Nanobody variants against a LysR family transcriptional regulator from Bacillales

Target sequence: MEYRDWQILHMLYQEQNITKTAQALYISQPALTKRLRQIEKEFDVQIVQRGPRGVQFTPEGEYLARCADEMLLRLRKIKEHVANMKETVTGTLRLGVSNYFARCQLPRLLKLFHRSILVWS

Starting nanobody, numbered sequentially along the chain: QVQLVESGGGLVQAGGSLRLSCAVSGRTDSIRAVGWFRQAPGKEREFVAGIFLALGTTYVADSAKGRFTISRDNAKNSVYLQMDSLKPEDTALYYCAALDHLISRKDFKPSDMDYWGQGTQVTVSS

Here is the predicted structure of the unmutated complex.
């Protein structure tokens, strides 16, 4: 299972349509069908079957689609958390340095920085 | 568990614009999709627009297509409905709704929603 496979399962369940899924993911229908068959071989299951209105998910396919949705949501939350960590750290450092720097600590920080360079040389 | 609070409703002239907000709080980890629904007096509650949170895919009902846009702000846990080119026929009580189970876009119905807001009134005058 690769990231693209989770996207295929999620989008196919969302659209219930092979053509619309391929269009949404910017791939050809033959490429989509090939990946779907590879997922089916990996799990030894049938994910979809022909129905009166096109695509119909099997119970196993619905389970895999639910797993795909969970994996994609988790990845999104991880990316958001990492992004917030960068903004929080940067914002806190800038704000803390700005207040502290303006009042008292610039000469002391420069002195420590200067000492570190001399030790290094 | 999950709480939904709508805001941004009001009175607006035909052709005007309005932006509705839905703040989502509580156990938001399980929320998979958020939708906007509306109910005019004497009519059934109907789908307006929805967003699937996994990939951010959006859908808009035919009656609102090209006029309404649904979006999200993950940092604020909020979902928005931008309503442009408003018509008197858009007058309704607008509800935010959320679900914590997997559905397809074709099954975006009031009976499929797990959580509802209280609604915000939108009135479009001629």
């Amino acid at each position: 299972m690769e990231y693209r496979d989770w996207q295929i399962l999620h989008m196919l369940y969302q659209e219930q349509n092979i053509t619309k899924t391929a269009q949404a993911l910017y791939i050809s229908q033959p490429a989509l069908t090939k990946r779907l068959r590879q997922i089916e071989k990996e799990f030894d299951v049938q994910i979809v079957q022909r129905g009166p209105r096109g695509v119909q998910f099997t119970p196993e396919g619905e389970y895999l689609a639910r797993c795909a949705d969970e994996m994609l949501l988790r990845l999104r939350k991880i990316k958001e958390h990492v992004a917030n960590m960068k903004e929080t750290v940067t914002g806190t450092l800038r704000l803390g340095v700005s207040n502290y720097f303006a009042r008292c600590q610039l000469p002391r920080l420069l002195k420590l920085f200067h000492r570190s360079i001399l030790v290094w040389s | 568990q999950v709480q939904l609070v709508e805001s941004g409703g009001g009175l607006v002239q035909a052709g005007g614009s309005l932006r509705l907000s839905c703040a989502v709080s509580g156990r938001t980890d399980s929320i998979r999709a958020v939708g906007w629904f509306r109910q005019a007096p004497g009519k059934e509650r109907e789908f307006v627009a929805g967003i699937f949170l996994a990939l951010g895919t959006t859908y808009v009902a035919d009656s609102a297509k090209g006029r309404f846009t649904i979006s999200r702000d993950n940092a604020k846990n909020s979902v928005y409905l931008q309503m442009d080119s408003l018509k008197p026929e858009d007058t309704a009580l607008y509800y935010c709704a959320a679900l914590d189970h997997l559905i397809s876009r074709k099954d975006f119905k009031p009976s499929d929603m797990d959580y509802w807001g209280q609604g915000t009134q939108v009135t479009v005058s001629s």

Every structure here, and every gain, loss or lack of change, is computed rather than measured.

1. With D100G, S104P and K106R in CDR3, predicted binding is about the same as for the starting nanobody, which stays the running best. Proline keeps the serine's contact with target Q16 and also reaches Y13. R106 forms a salt bridge with target E15 but lies near the like-charged K20, and binder L102 loses target A65. These changes may cancel. Position 100 has no steady contact either way.

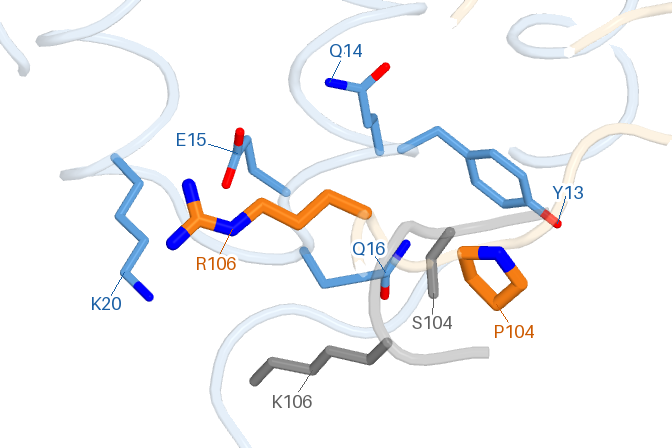
S104P and K106R near target Y13, Q14, E15, Q16 and K20, with old side chains gray, new ones orange and target residues blue. Here and below, any dashes link polar atoms that lie close in one sampled model; only those that persist from model to model count as bonds in the text.

2. The variant combining F52Y and L53F in CDR2 with S104P outperforms the start in silico, and all three substitutions enter the running best. Y52 still rests against target Q14, and the backbone at 53 still hydrogen-bonds to target R76. Proline again adds target Y13, and binder A54 gains L72, although other contacts with target A65, R66 and E70 lapse. Since S104P brought no net gain in variant 1, the CDR2 changes may contribute.

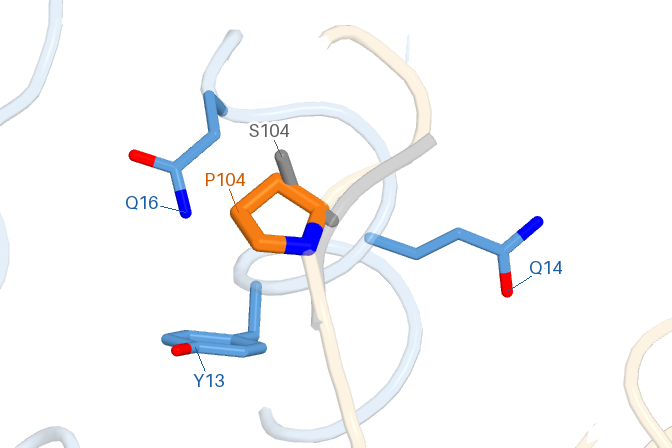
S104P beside target Y13, Q14 and Q16.

3. T57L, Y59P and R105S make the nanobody much less likely to bind, by the model. L57 adds target Q14 to its contact with M11, but proline gives up the tyrosine's hydrogen bonds and packing with Q14 and E15. S105 keeps the backbone pairing with Q14 yet cannot form the salt bridge to E15. The weakened polar network around these target residues is a plausible cause.

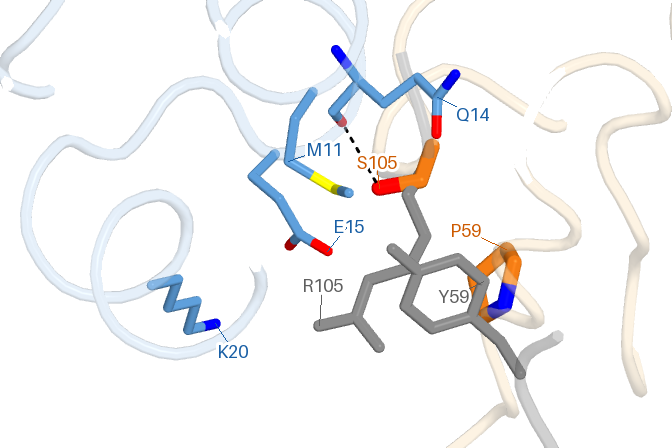
R105S and Y59P with target M11, Q14, E15 and K20.

4. Predicted binding is stronger with V34M in CDR1 and D112E in CDR3, and both are carried forward. Neither position touches the target steadily before or after, so the contacts do not explain the gain. An indirect effect on how the loops are supported is possible.

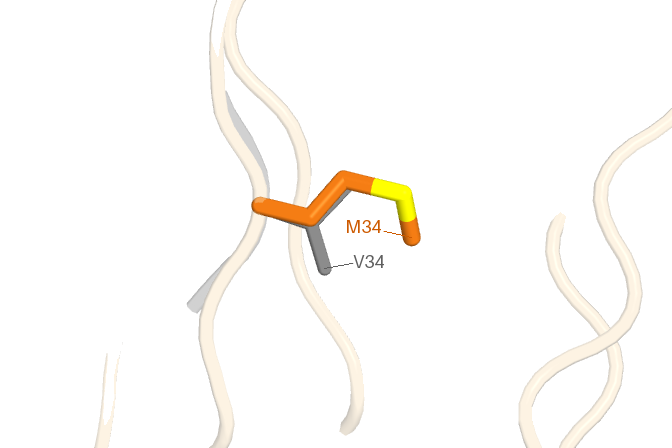
V34M, with no target residue close enough to be drawn.

5. A variant carrying R32P, L55F and L102Q is predicted to bind far worse, and has no reliable placement on the target. In the running best, R32 forms salt bridges with target D69 and E70 and lies against L73. Binder L55 fits against Q7, H10 and L72, and L102 against Y13 and D69. Lost charge, added bulk or a polar amide replacing leucine could each be responsible.

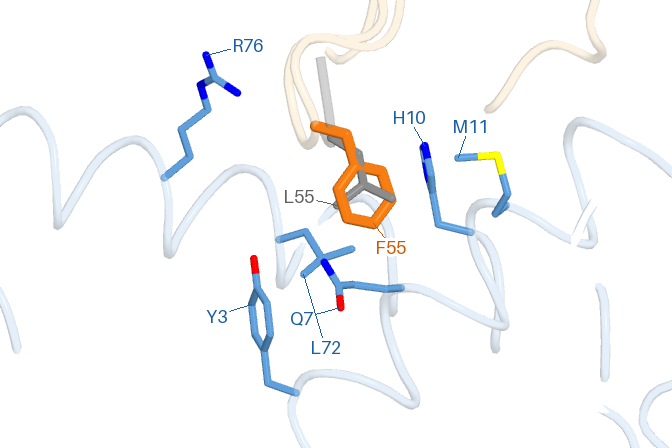
L55F among target Q7, H10, M11, L72 and R76.

6. D100E and R105K leave predicted binding essentially unchanged, and neither is adopted. E100 stays clear of the target. Lysine preserves both the backbone hydrogen bond to target Q14 and the salt bridge to E15, and it lies against both residues, though near the positive K20. Either basic side chain appears able to serve at 105.

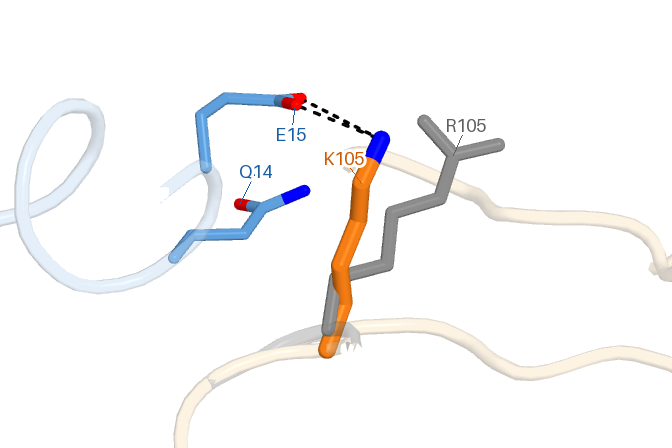
R105K next to target Q14 and E15.

7. With R32K and T57A, the nanobody underperforms heavily in silico and finds no dependable binding mode. Lysine keeps the charge that faced target D69 and E70, but lacks arginine's reach and broad hydrogen-bonding group. Alanine removes most of a side chain that touched target M11, at a position that hydrogen-bonded to Q14. Either loss could matter.

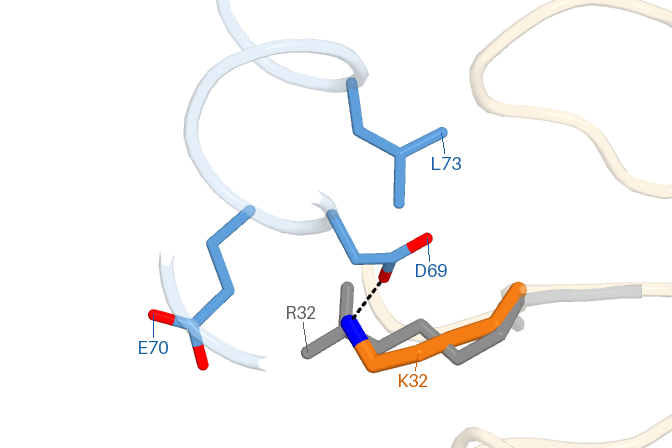
R32K with target D69, E70 and L73.

8. L55R, G56I and P104R together give much weaker predicted binding, and the complex cannot be modelled with confidence. Arginine at 55 brings a charge to the site leucine filled beside target H10 and L72, while isoleucine may crowd a position where glycine only grazed target R76. The compact proline against target Y13 and Q16 also gives way to a long, flexible side chain.

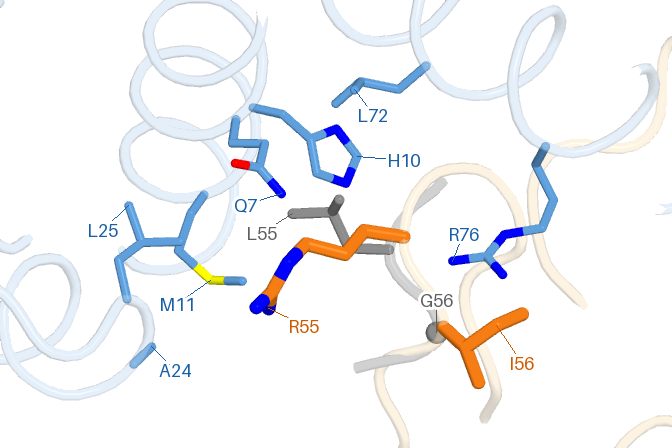
L55R and G56I near target Q7, H10, M11, L72 and R76.

9. The pair Y52F and P104N is predicted to bind much worse than the running best. F52 still meets target Q14, and N104 retains Y13 and Q16 while adding Q14, so the contacts offer little explanation. The tyrosine hydroxyl may matter, or the proline ring may hold CDR3 in a useful shape.

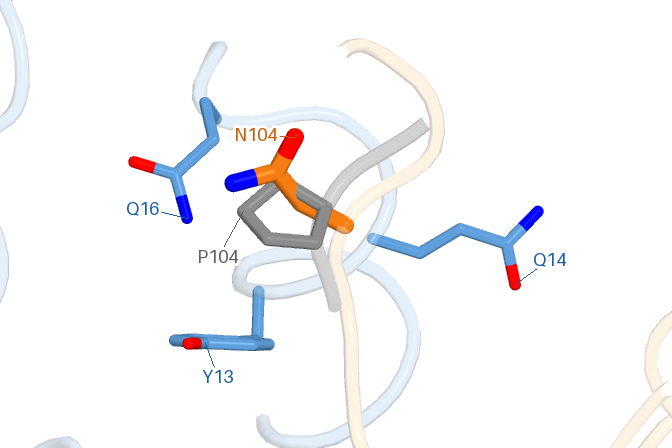
P104N beside target Y13, Q14 and Q16.

10. Combining D29N in CDR1 with Y52F and P104E leaves the variant far less likely to bind, by the model. Position 29 only brushes target K77 in either form, and F52 keeps Q14. E104 retains target Y13 and Q16 and gains a salt bridge to target R53, but binder K106 now lies near that same positive residue, and L55 loses target Q7. The new ion pair does not rescue a design lacking Y52 and P104.

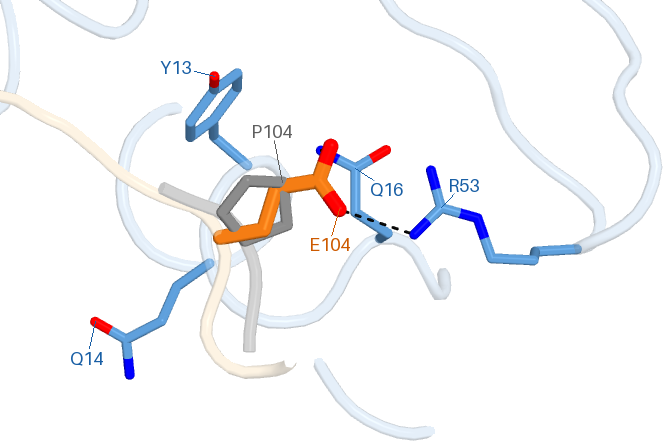
P104E with target Y13, Q14, Q16 and R53.

11. Predicted binding falls sharply with R32G, G56D and L102S, and no trustworthy arrangement of the complex emerges. Glycine removes the side chain that paired with target D69 and E70, and serine offers little of the nonpolar surface leucine laid against Y13. Aspartate at 56 might have complemented the nearby target R76, but any such benefit is not evident in this combination.

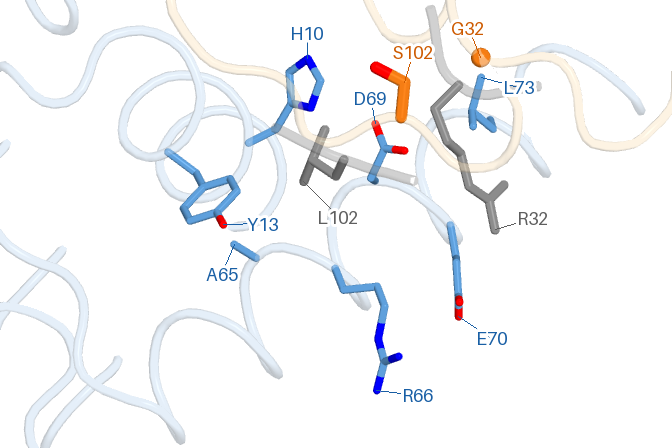
L102S and R32G with target Y13, A65, R66, D69, E70 and L73.

12. The variant with Y52F, F53L and P104G underperforms by a wide margin in silico. Contacts at 52 and 53 persist, but glycine only skims target Y13, Q14 and Q16, and binder A54 loses H10. Glycine has no side chain to pack and may loosen the loop. As in variants 9 and 10, Y52F accompanies the loss of proline, so their effects cannot be separated.

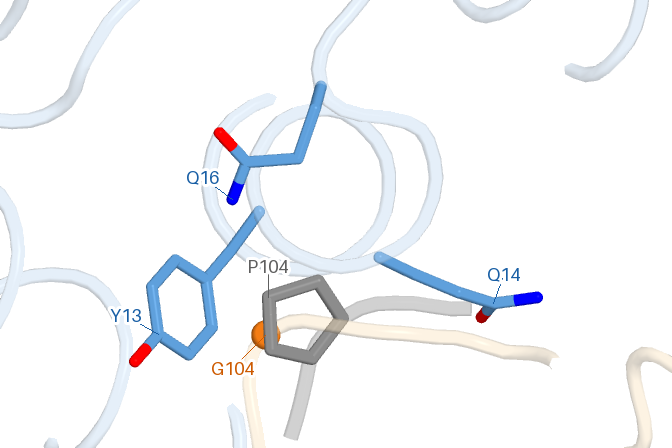
P104G near target Y13, Q14 and Q16.

13. F53L with K106R is about as likely to bind as the running best, by the model, and is not kept. Binder position 53 holds target R76 through its backbone, which leucine supplies equally well. R106 gains a hydrogen bond and closer contact with target Q16 but approaches the like-charged target R53. The result suggests that F53L was not the main liability in variant 12.

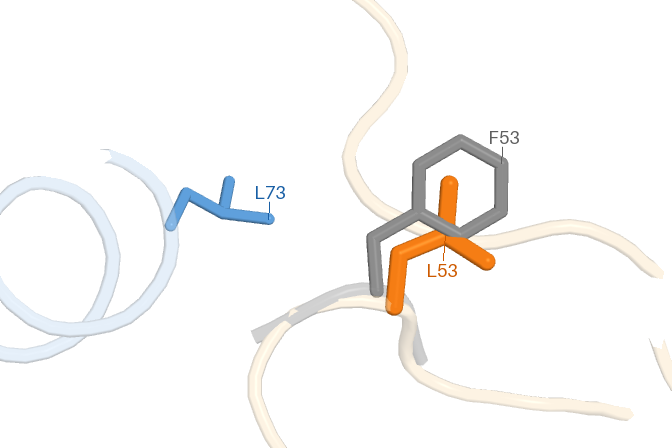
F53L beside target L73.

14. R32A, Y52L and P104W yield far weaker predicted binding, with no convincing docked structure. Alanine cannot bridge to target D69 and E70, leucine removes the aromatic ring next to Q14, and tryptophan may be too bulky beside Y13 and Q16. All three positions have featured in earlier large losses, and none can be singled out.

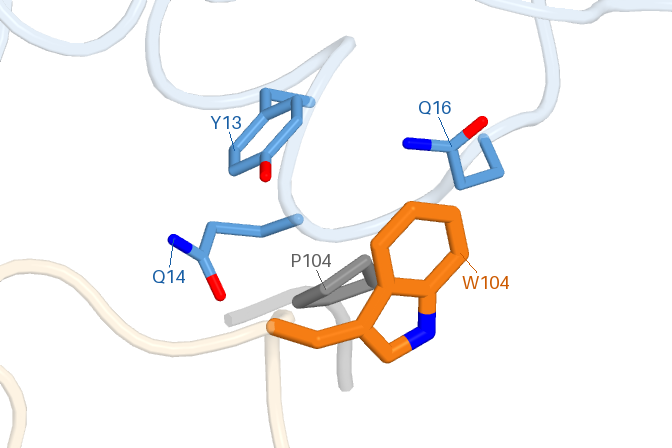
P104W with target Y13, Q14 and Q16.

15. With R32K, Y59F and L102E, the nanobody is predicted to bind much worse, and its position on the target is again unresolved. Phenylalanine lacks the hydroxyl with which Y59 could hydrogen-bond to target Q14 and E15. Glutamate at 102 would put a negative charge beside target D69, probably an unfavorable pairing. Lysine at 32 recurs from variant 7, again alongside other changes.

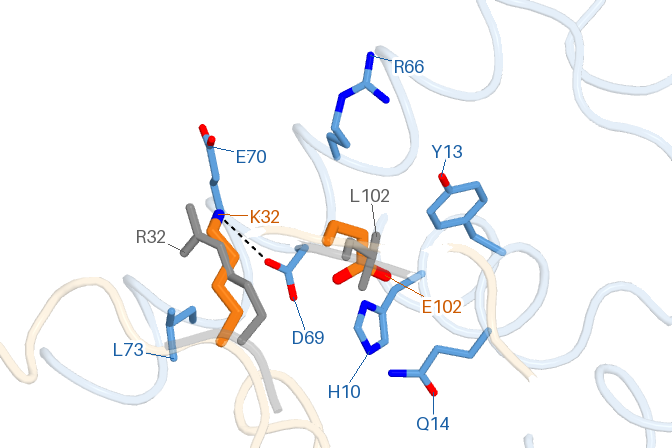
L102E and R32K with target Y13, R66, D69, E70 and L73.

16. The CDR3 substitutions H101R, R105K and S111G make the nanobody more likely to bind, by the model, and all join the running best. K105 keeps the backbone bond to target Q14 and the salt bridge to E15, and also lies against E15. Elsewhere, binder Y52 gains target H10, the L55 backbone bonds to R76, and L102 regains A65. Positions 101 and 111 make no steady contact, but because R105K was part of the neutral variant 6, they may help indirectly by adjusting the loop.

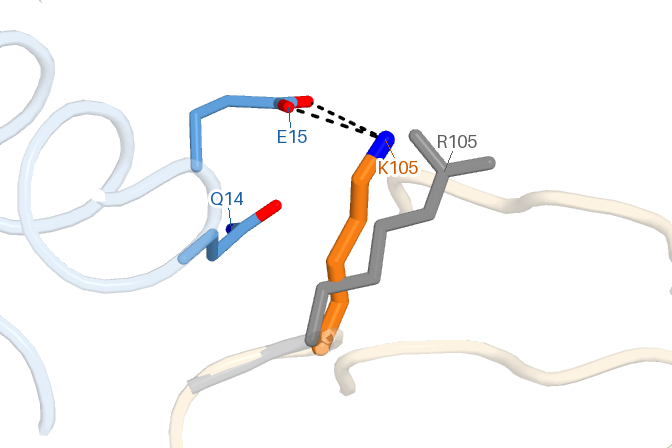
R105K beside target Q14 and E15.

17. Predicted binding is much weaker with L55H, I103V and K105N. Histidine hydrogen-bonds to target H10 and still meets L72, but loses Q7 and the backbone bond to R76. N105 keeps the backbone pairing with target Q14 and exchanges the E15 salt bridge for a hydrogen bond. Position 103 only grazes target Y13 either way. The added hydrogen bonds seem a poor trade for leucine's fit and lysine's charge.

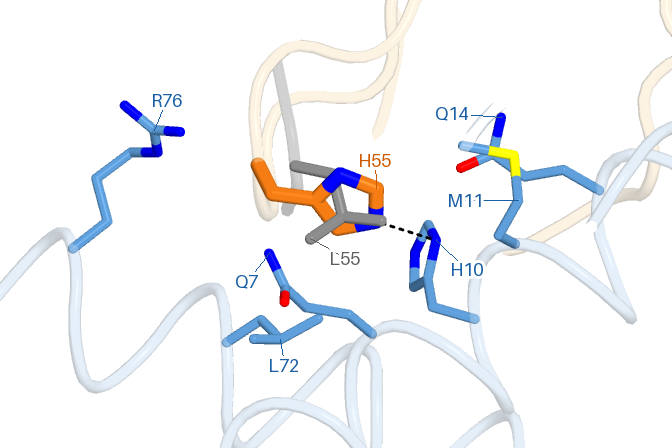
L55H among target Q7, H10, Q14, L72 and R76.

18. Y52G, L55G and G56S, all in CDR2, produce a variant that greatly underperforms in silico. G52 loses target H10 and Q14, while G55 keeps only a faint touch on H10. The backbone bonds from binder 54 and 55 to target R76 disappear, and S56 adds no firm contact. Removing two large side chains probably costs both packing and loop order.

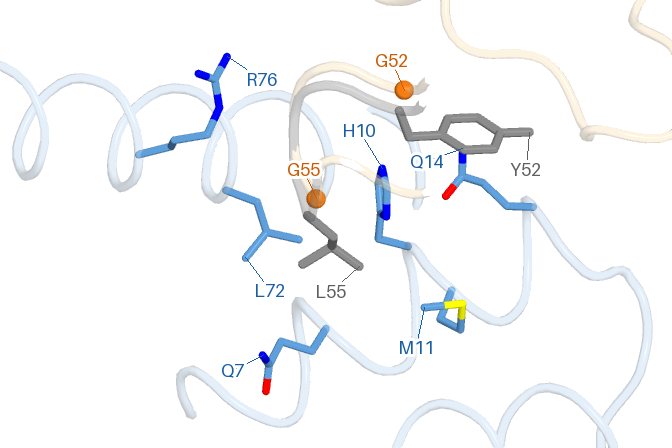
L55G and Y52G with target Q7, H10, Q14, L72 and R76.

The best design overall is variant 16, which carries V34M, F52Y, L53F, H101R, S104P, R105K, S111G and D112E. It is predicted to bind far better than the starting nanobody, and its interface is modelled with confidence.

Final sequence: QVQLVESGGGLVQAGGSLRLSCAVSGRTDSIRAMGWFRQAPGKEREFVAGIYFALGTTYVADSAKGRFTISRDNAKNSVYLQMDSLKPEDTALYYCAALDRLIPKKDFKPGEMDYWGQGTQVTVSS

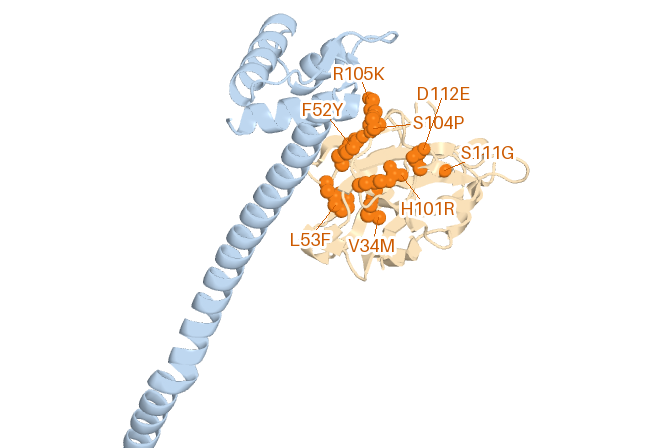
The whole final complex, with the target pale blue, the binder pale orange and the side chains that differ from the start as orange spheres.

On this largely helical surface, the predictions favor close packing flanked by complementary charges. In CDR2, they favor tyrosine at 52 against target H10 and Q14, and leucine at 55 against Q7, H10 and L72. The small A54 nestles among target H10, D69, L72 and L73, and T57 meets M11 and Q14. The backbone of binder residues 53 to 55 holds target R76, with phenylalanine or leucine tolerated at 53.

In CDR3, the favored residues are leucine at 102 and proline at 104, both against target Y13, and lysine or arginine at 105, pairing with E15 while its backbone binds Q14. CDR1 supplies R32 for target D69 and D29 for K77, and framework N74 hydrogen-bonds to target E80.

The predictions disfavor replacing R32, even with lysine, neutralizing 105, or losing Y52 and P104 together. Variants that alter L55, G56, T57 or L102 also fare badly, as do those altering Y59, although it is not among the final design's steady contacts. Because every variant carries several substitutions, these preferences are inferred from combinations, and an extra hydrogen bond or salt bridge is no guarantee of stronger predicted binding.